# Editing a minibinder against 16S rRNA aminocarboxypropyltransferase

Let's begin with a tyrosine. It sits in a loop of our target, the 16S rRNA aminocarboxypropyltransferase of Methanosphaera stadtmanae, at a site that also takes in two helical stretches and the end of the chain.

Here is the target: MMKIVIYHSNECDPKRCTSIKLQKQNKVAITHNMRKIPYNAIVLDAEADKAVSREDREKITKYGLSALDCSWKKLKKSSFNFKSKKNHRLLPFLVAANPVNYGKPCILSSAEALSAALYIVGYKDEARDLMNSFKWGPHFITLNENLLEAYSEAKNSTEIVEVQNEFLGGK

And here is our starting binder, three helices in 68 residues: ESDRERLERIVEKYVSKLSEFLKKGALEQIGKAMREYFLENYANDPEAAEERLREAYESYKRFFRRLQ

Predicted starting complex, target first:
């Protein structure tokens, strides 16, 4: 069983947080202590330098997948300093399906971000299972189907960027 | 005109604007999904749909400004 751990700050409204709903359904663990993020897990981080890719599958399988569900201001003010960001990854261009940000580029809920990472590394059934927790959730996969499938075929982070560029840059 | 007809016109207006940012294949897939979503969920509120679509368009402008 793949381990999914979310760092959750107390900044968001618990009633609206997708992380809380996933926890209540026993699909993820939540910690309020950054030090409890598994040391070798892949960590989704919008400020990372490297896109998630299939190369991350083995680490996700063995050590898990994590997300940082907090504001950038809170993270910087906490003085927490990761010893290394070697396992931090950003997501490529994807479109939000959650009702708050529907249709917006890259403004993903935590559930959407985790689902996308799982899909991209080849855990497609697991990605769908996360989104099944929300009535709107399956639409995230449908909305992004060509993008997610193409990203899942990329071999590494460089190819993820190449795939992204094949979809972007219209006239 | 009906709310349905107005909604269809609004959705087409904003989906077509995304051609500024998306190549044809992505535009077709995202446009199809957005049309279905707004026609289903905003059938009786075209003005709310338009506000949401305008916000999405502005988000694309911000995203691509940062991408460059």
């Amino acid at each position: 069983m793949m381990k999914i751990v979310i760092y959750h700050s107390n900044e968001c409204d618990p009633k609206r947080c997708t992380s809380i709903k996933l926890q209540k359904q026993n699909k993820v663990a939540i910690t309020h202590n950054m030090r409890k993020i598994p040391y070798n897990a892949i960590v989704l981080d919008a400020e990372a330098d490297k896109a998630v890719s299939r190369e991350d599958r083995e680490k996700i399988t063995k050590y898990g997948l994590s997300a940082l569900d907090c504001s950038w201001k809170k993270l910087k003010k906490s003085s927490f300093n990761f010893k290394s960001k070697k396992n931090h990854r950003l997501l490529p261009f994807l479109v939000a399906a959650n009702p708050v940000n529907y249709g917006k580029p890259c403004i993903l809920s935590s559930a959407e971000a985790l689902s996308a990472a799982l899909y991209i590394v080849g855990y497609k059934d697991e990605a769908r299972d996360l989104m099944n927790s929300f009535k709107w959730g399956p639409h995230f996969i449908t909305l992004n189907e060509n993008l997610l499938e193409a990203y899942s075929e990329a071999k590494n982070s460089t190819e993820i960027v190449e795939v992204q560029n094949e979809f972007l840059g219209g006239k | 005109e009906s709310d349905r007809e107005r909604l269809e016109r609004i959705v087409e207006k904003y989906v077509s604007k995304l051609s500024e940012f998306l190549k044809k294949g992505a535009l077709e897939q995202i446009g199809k999904a957005m049309r279905e979503y707004f026609l289903e969920n905003y059938a009786n509120d075209p003005e709310a749909a338009e506000e949401r679509l305008r916000e999405a368009y502005e988000s694309y402008k911000r995203f691509f400004r940062r991408l460059q």

Every structure and every change in binding here is a computer model's judgment, not a measurement.

Residues numbered 93 and above are the target's, and the lower numbers we meet are the binder's. Our tyrosine is Y102, and the binder's second helix lies against it. The third helix covers F93 and P105, while the turn after the first helix meets the target's tail. Each trial edits the best design so far, which we call the current lead.

## 1. F21Q and L22M

At the end of the binder's first helix, F21 makes backbone hydrogen bonds with G169 and G170, and neighbouring L22 rests on F93. With F21Q and L22M, predicted binding is probably weaker, so we keep the starting design. Q21 has no lasting partner, M22 moves to L168, and K23 loses its bonds to N165 and F167. The pair may unsettle the turn against the target's tail.

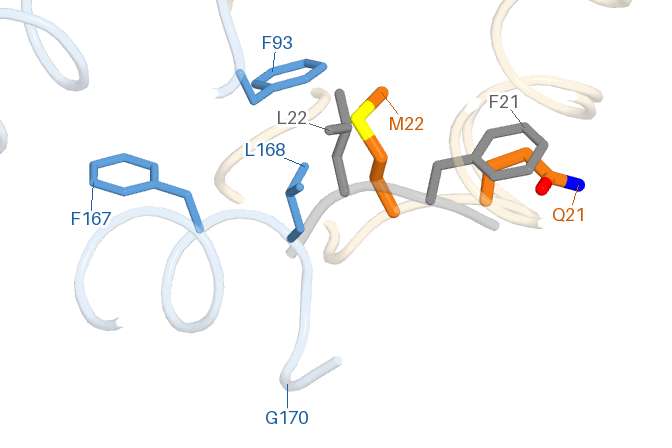
F21Q and L22M, with old side chains in gray, new ones in orange, and target residues F93, F167, L168 and G170 in blue. These views use one predicted model apiece and draw its polar contacts as dashes; a bond that most other predictions lack is treated as absent in the text.

## 2. K23I and Q29R

K23I replaces the loop lysine that lies along F167 to G169, and Q29R replaces a second-helix glutamine bonded to T142 and N146. Computed binding hardly moves, and neither edit is kept. I23 retains the backbone bond to F167, which needs no particular side chain, and R29 still reaches T142. Perhaps those links suffice.

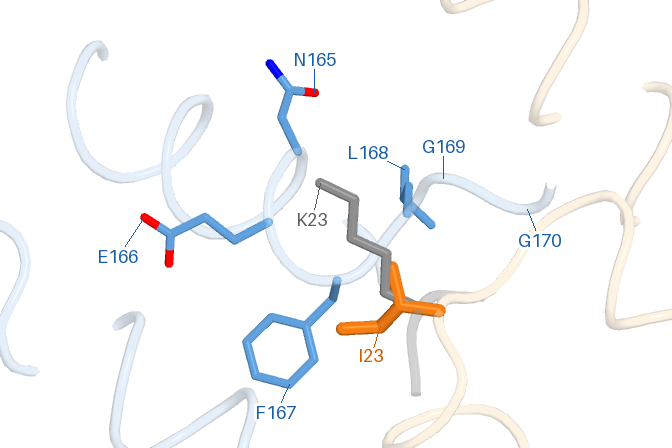
K23I beside target residues N165 through G170.

## 3. Q29H and A56V

Now Q29H changes that same glutamine, while A56V enlarges a third-helix alanine that only grazes the Y102 loop. The modelled interaction gets stronger, and this becomes the current lead. H29 keeps the bond to the T142 backbone but gives up N146, and V56 settles against G103. A glycine leaves room for a neighbour's methyl groups, so filling that space may help, though we cannot separate the two edits.

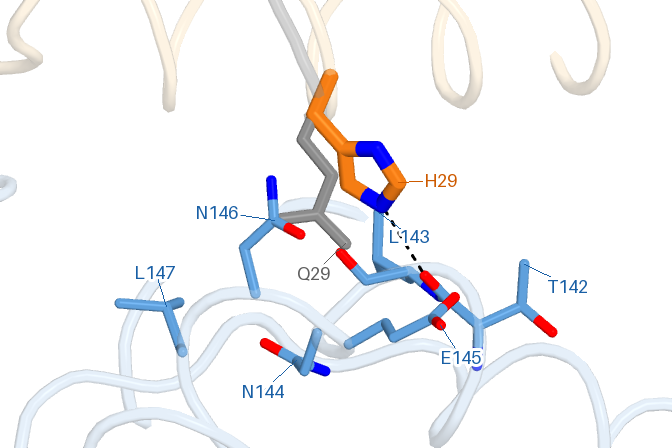
Q29H beside target residues T142 through L147.

## 4. A33G and Y37F

In the second helix, A33 bonds to Y102 through its backbone, and Y37 leans on the same tyrosine. A33G removes a methyl group and Y37F a hydroxyl. Predicted binding is about the same, so the current lead stands. Both contacts with Y102 survive, presumably because neither uses the deleted groups.

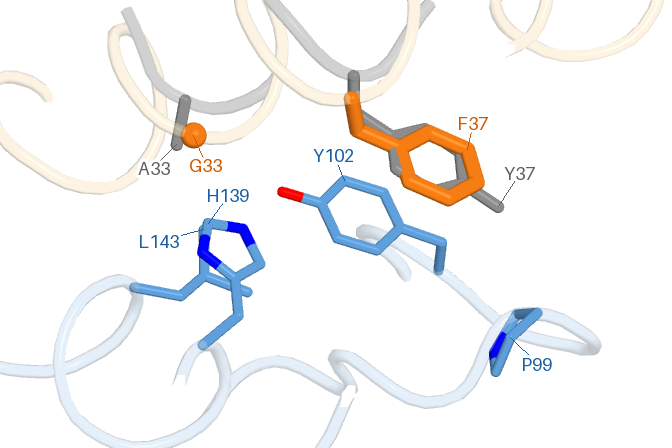
A33G and Y37F with target residues P99, Y102, H139 and L143.

## 5. E5A and Y37F

Take Y37F again, beside Y102, and pair it with E5A, at a first-helix glutamate with no regular target contact. Computed binding goes up slightly, and we carry both forward. F37 still lies against Y102, A5 stays out of the interface, and K23 picks up E166. These contacts don't clearly explain the gain.

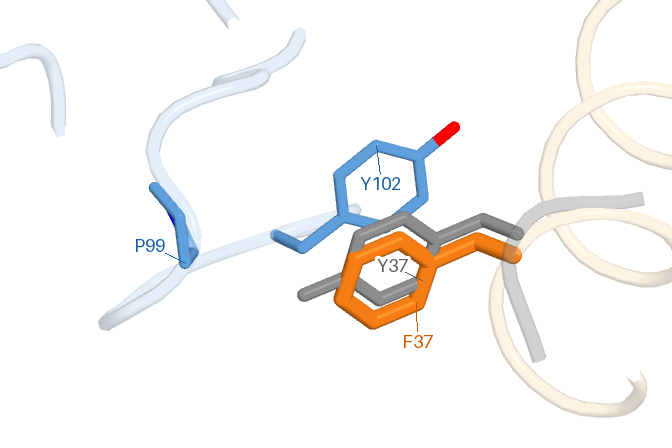
Y37F with target residues P99 and Y102.

## 6. F21T and L22S

Back at the turn, F21 bonds to the G169 backbone and L22 touches F93. F21T and L22S make both small and polar. The modelled interaction is little changed, and we set them aside. Both positions let go of the target, but the binder's L27 now meets F93 and F167, possibly replacing the lost hydrophobic contact.

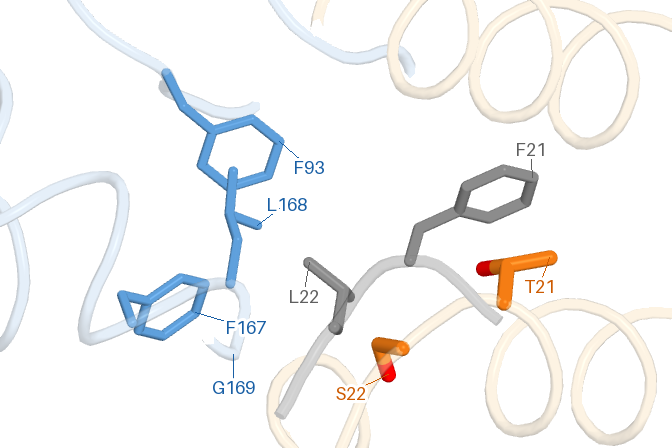
F21T and L22S with target residues F93, F167, L168 and G169.

## 7. H29Q and A33G

H29 currently bonds to the backbone of T142 and L143, and A33 to Y102. What happens with H29Q and A33G? Computed binding stays level, and the current lead remains. Q29 bonds to T142 and N146, while G33 holds Y102. Since glutamine returns without evident cost, valine may have mattered more in trial 3, although A33G clouds the comparison.

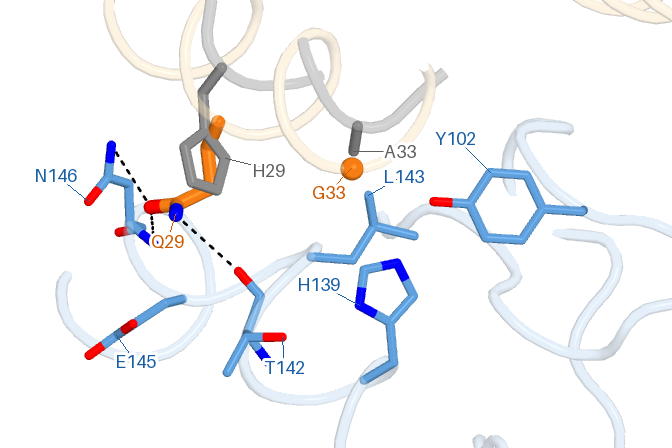
H29Q and A33G with target residues including Y102, T142, L143 and N146.

## 8. A26E and M34A

Along the second helix, A26E puts a charge where alanine touches F167, and M34A shortens a methionine that merely brushes Y102. The pair is computed to be roughly neutral and is dropped. E26 still touches F167 and adds a backbone bond to N146. L27 gains contacts while the turn loses some, so the changes may cancel.

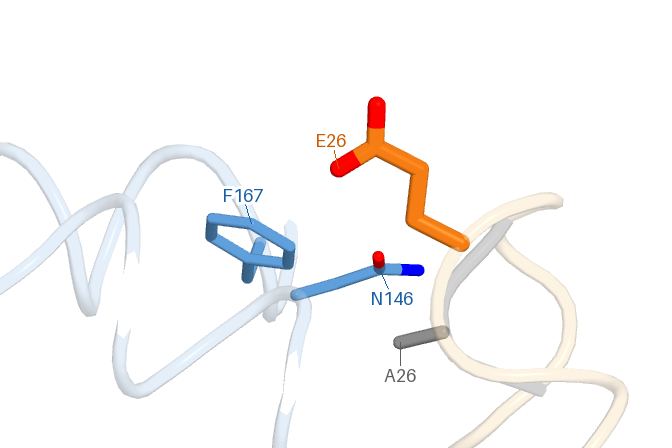
A26E with target residues N146 and F167.

## 9. F37A and F63L

Consider two binder rings: F37 against Y102, and F63, in the third helix, against F93, P105 and C106. We make F37A and F63L. Predicted binding is weaker, so both rings stay. The smaller side chains reach the same partners, but A33 loses its bond to Y102. Reduced hydrophobic coverage is a plausible cause, though this trial alone cannot say at which position.

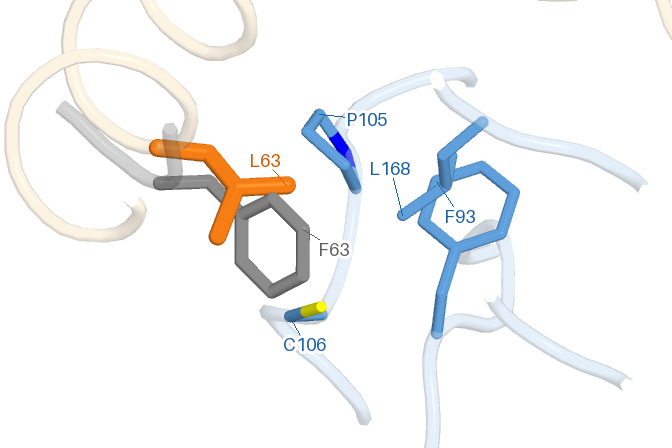
F63L with target residues F93, P105, C106 and L168.

## 10. A26L and A33G

A26L enlarges the alanine on F167, and A33G again trims the one bonded to Y102. This combination is computed to be slightly favorable and becomes the current lead. L26 spans L147 and F167, G33 keeps its bond, H29 and I30 meet L143, and F37 reaches P99. Leucine suits those nonpolar partners, and earlier pairs containing A33G were neutral, so L26 is the likelier contributor, though it is never tested alone.

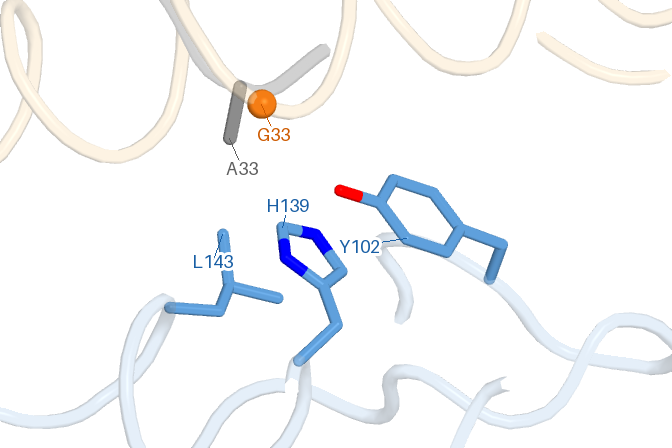
A33G with target residues Y102, H139 and L143.

## 11. F38V and L67R

At the margins, F38 just skims Y102, and L67, near the binder's end, skims Q164 and L168. After F38V and L67R, predicted binding is much as before, and we keep neither. V38 falls out of contact, and R67 bonds to N165. Meanwhile R52 and Y60 each lose a bond to the Y102 loop, which may offset the new one.

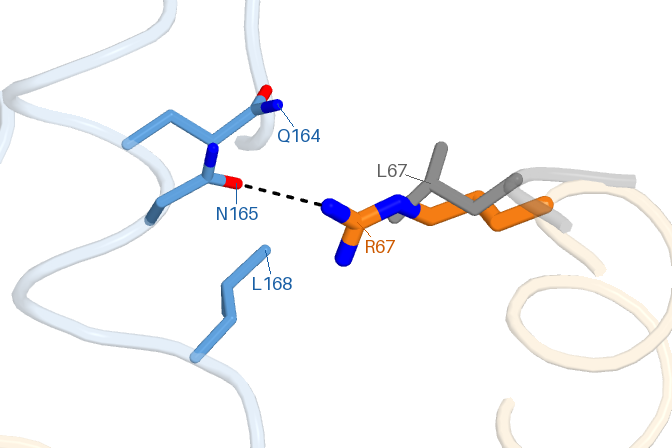
L67R with target residues Q164, N165 and L168.

## 12. F21T and R52T

F21 pairs with the G169 backbone, while R52 reaches from the third helix to the backbone of P99 and V100. F21T and R52T leave computed binding about where it was, and the current lead holds. T21 preserves the backbone bond, but T52 has no stable contact. Arginine's bonds appear dispensable here, perhaps because water can satisfy the same backbone groups.

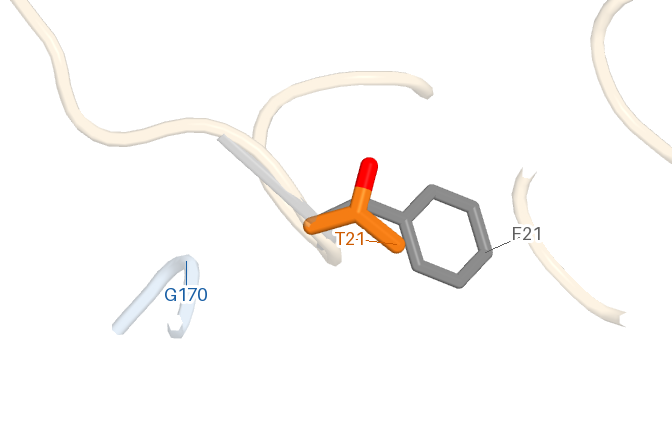
F21T with target residue G170.

## 13. S19Q and G33Y

S19Q lengthens a first-helix serine that scarcely meets G170 and K171, and G33Y puts a ring on the glycine bonded to Y102. The modelled interaction holds steady, so neither is adopted. Q19 makes a backbone bond with K171, and Y33 keeps Y102 while touching H139, T142 and L143. However, H29 and I30 stop pressing on L143, suggesting that the ring only trades one set of contacts for another.

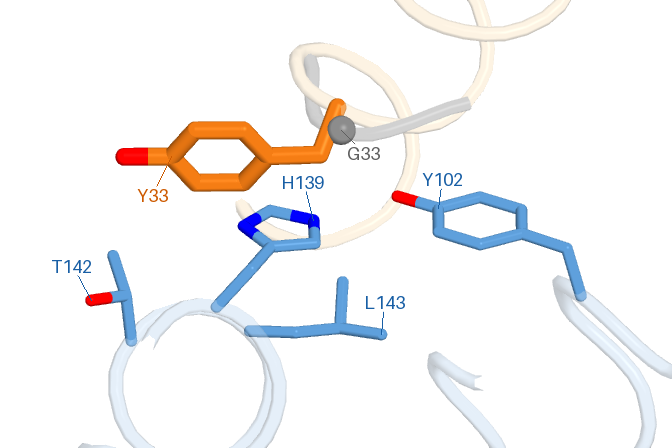
G33Y with target residues Y102, H139, T142 and L143.

## 14. E55R and F63L

In the third helix, E55 forms a salt bridge with K104, and F63 covers F93, P105 and C106. E55R reverses the charge and F63L removes the ring. Computed binding is essentially unchanged, and we stay with the current lead. R55 loses the bridge, while L63 keeps the same partners. Leucine seems adequate here, which points toward F37A as the trouble in trial 9.

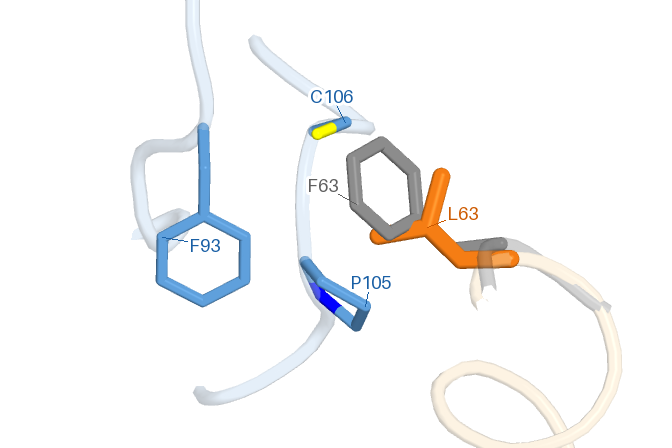
F63L with target residues F93, P105 and C106.

## 15. F37Y and F64R

F37Y returns a hydroxyl to the ring lying on P99 and Y102, and F64R replaces the third-helix ring on L168. Together they are computed to be about neutral and are not kept. Y37 holds Y102 but leaves P99, and R64 finds no regular partner. F63 now touches L168, possibly covering for its neighbour.

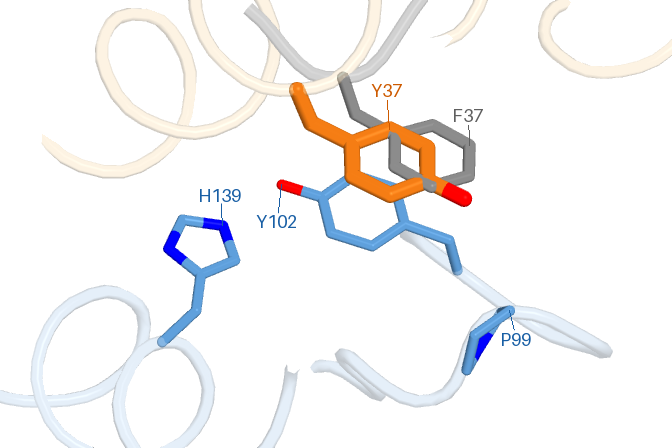
F37Y with target residues P99, Y102 and H139.

## 16. S19Q and F37I

We revisit S19Q, at the fringe of the target's tail, with F37I, which swaps the ring on P99 and Y102 for a branched chain. Computed binding goes down, and both are discarded. Q19 meets K171, while I37 touches Y102 and H139 but loses P99. Because S19Q was tolerated in trial 13, suspicion falls on isoleucine, which may fit against Y102 less well than a flat ring does.

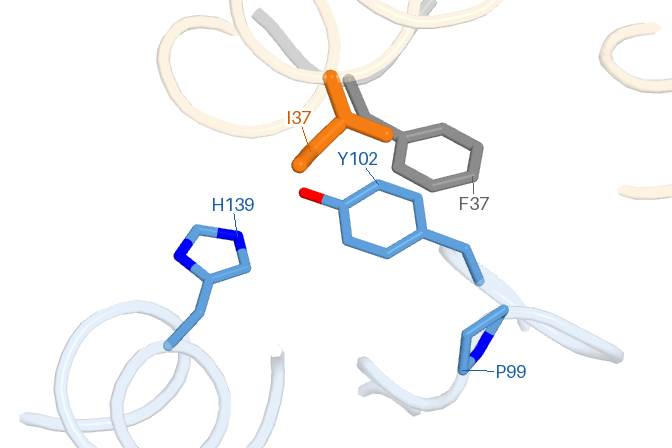
F37I with target residues P99, Y102 and H139.

## 17. S59E and Y60M

In the third helix, S59 touches K104, and Y60 lies on F93 and P105 while bonding to the G103 backbone. With S59E and Y60M, predicted binding is similar, so the current lead continues. E59 extends across K104, P105 and I107. M60 loses the hydrogen bond but keeps F93 and P105, hinting that nonpolar contact is this position's main job.

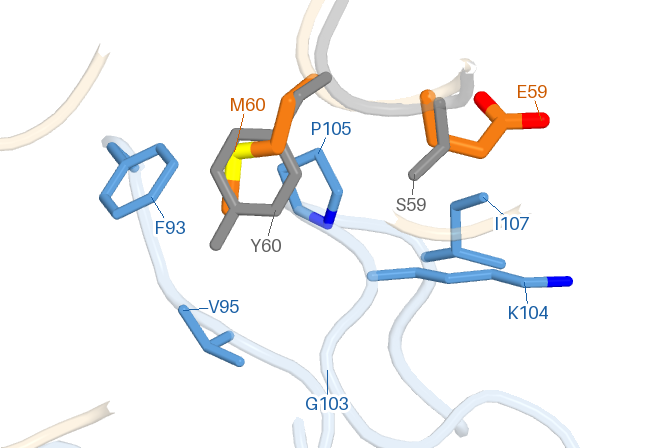
S59E and Y60M with target residues including F93, G103, K104, P105 and I107.

## 18. H29E and F64M

H29E puts an acid where histidine meets T142, L143 and E145, and F64M replaces the ring on L168. The modelled interaction shows no clear change, and neither edit goes forward. E29 switches to a hydrogen bond with N146, and M64 only grazes G169. This target helix seems to offer alternative partners to different polar side chains.

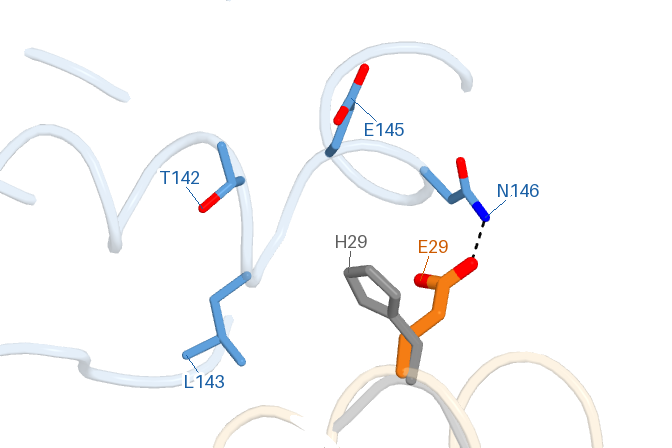
H29E with target residues T142, L143, E145 and N146.

## 19. F37Y and Y60M

Here F37Y alters the ring on P99 and Y102, and Y60M replaces the tyrosine contacting F93, G103 and P105. Predicted binding is about equal, leaving the current lead in place. Y37 stays on Y102, and M60 on F93 and P105. An aromatic ring at the first position and a sizeable hydrophobic group at the second apparently suffice.

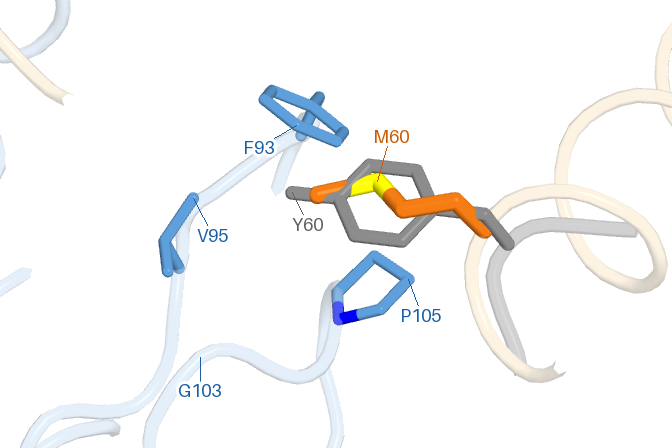
Y60M with target residues F93, V95, G103 and P105.

## What this target wants from a binder

The best design overall comes from trial 10 and carries E5A, A26L, Q29H, A33G, Y37F and A56V. Its predicted binding is far stronger than the starting design's, and its interface is modelled with confidence.

Here is its sequence: ESDRARLERIVEKYVSKLSEFLKKGLLEHIGKGMREFFLENYANDPEAAEERLREVYESYKRFFRRLQ

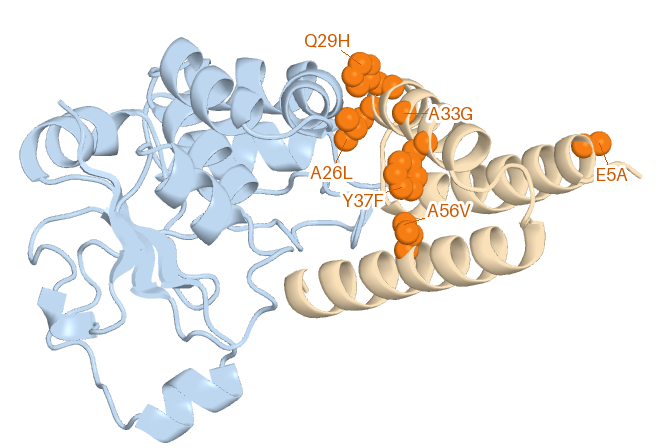
The whole final complex, with the target in pale blue, the binder in pale orange, and side chains that differ from the start as orange spheres.

So we return to the target's Y102, remembering that paired edits make each lesson an inference. The predictions most clearly favor an aromatic ring against it at binder position 37, either phenylalanine or tyrosine. Position 33 adds a backbone hydrogen bond, which alanine, glycine and tyrosine can all supply.

Around that centre, the predictions favor hydrophobic coverage: leucine at 26 against L147 and F167, valine at 56 against G103, and substantial side chains at 60 and 63 over F93 and P105, where methionine and leucine, respectively, can stand in for the rings. Position 29 accepts several hydrogen-bonding side chains facing T142 or N146. The charged contacts at 52 and 55 and the ring at 64 appear optional.

What should we avoid? The predictions argue against alanine or isoleucine at 37 and, less firmly, against combining glutamine at 21 with methionine at 22. Above all, they favor keeping a ring against that tyrosine.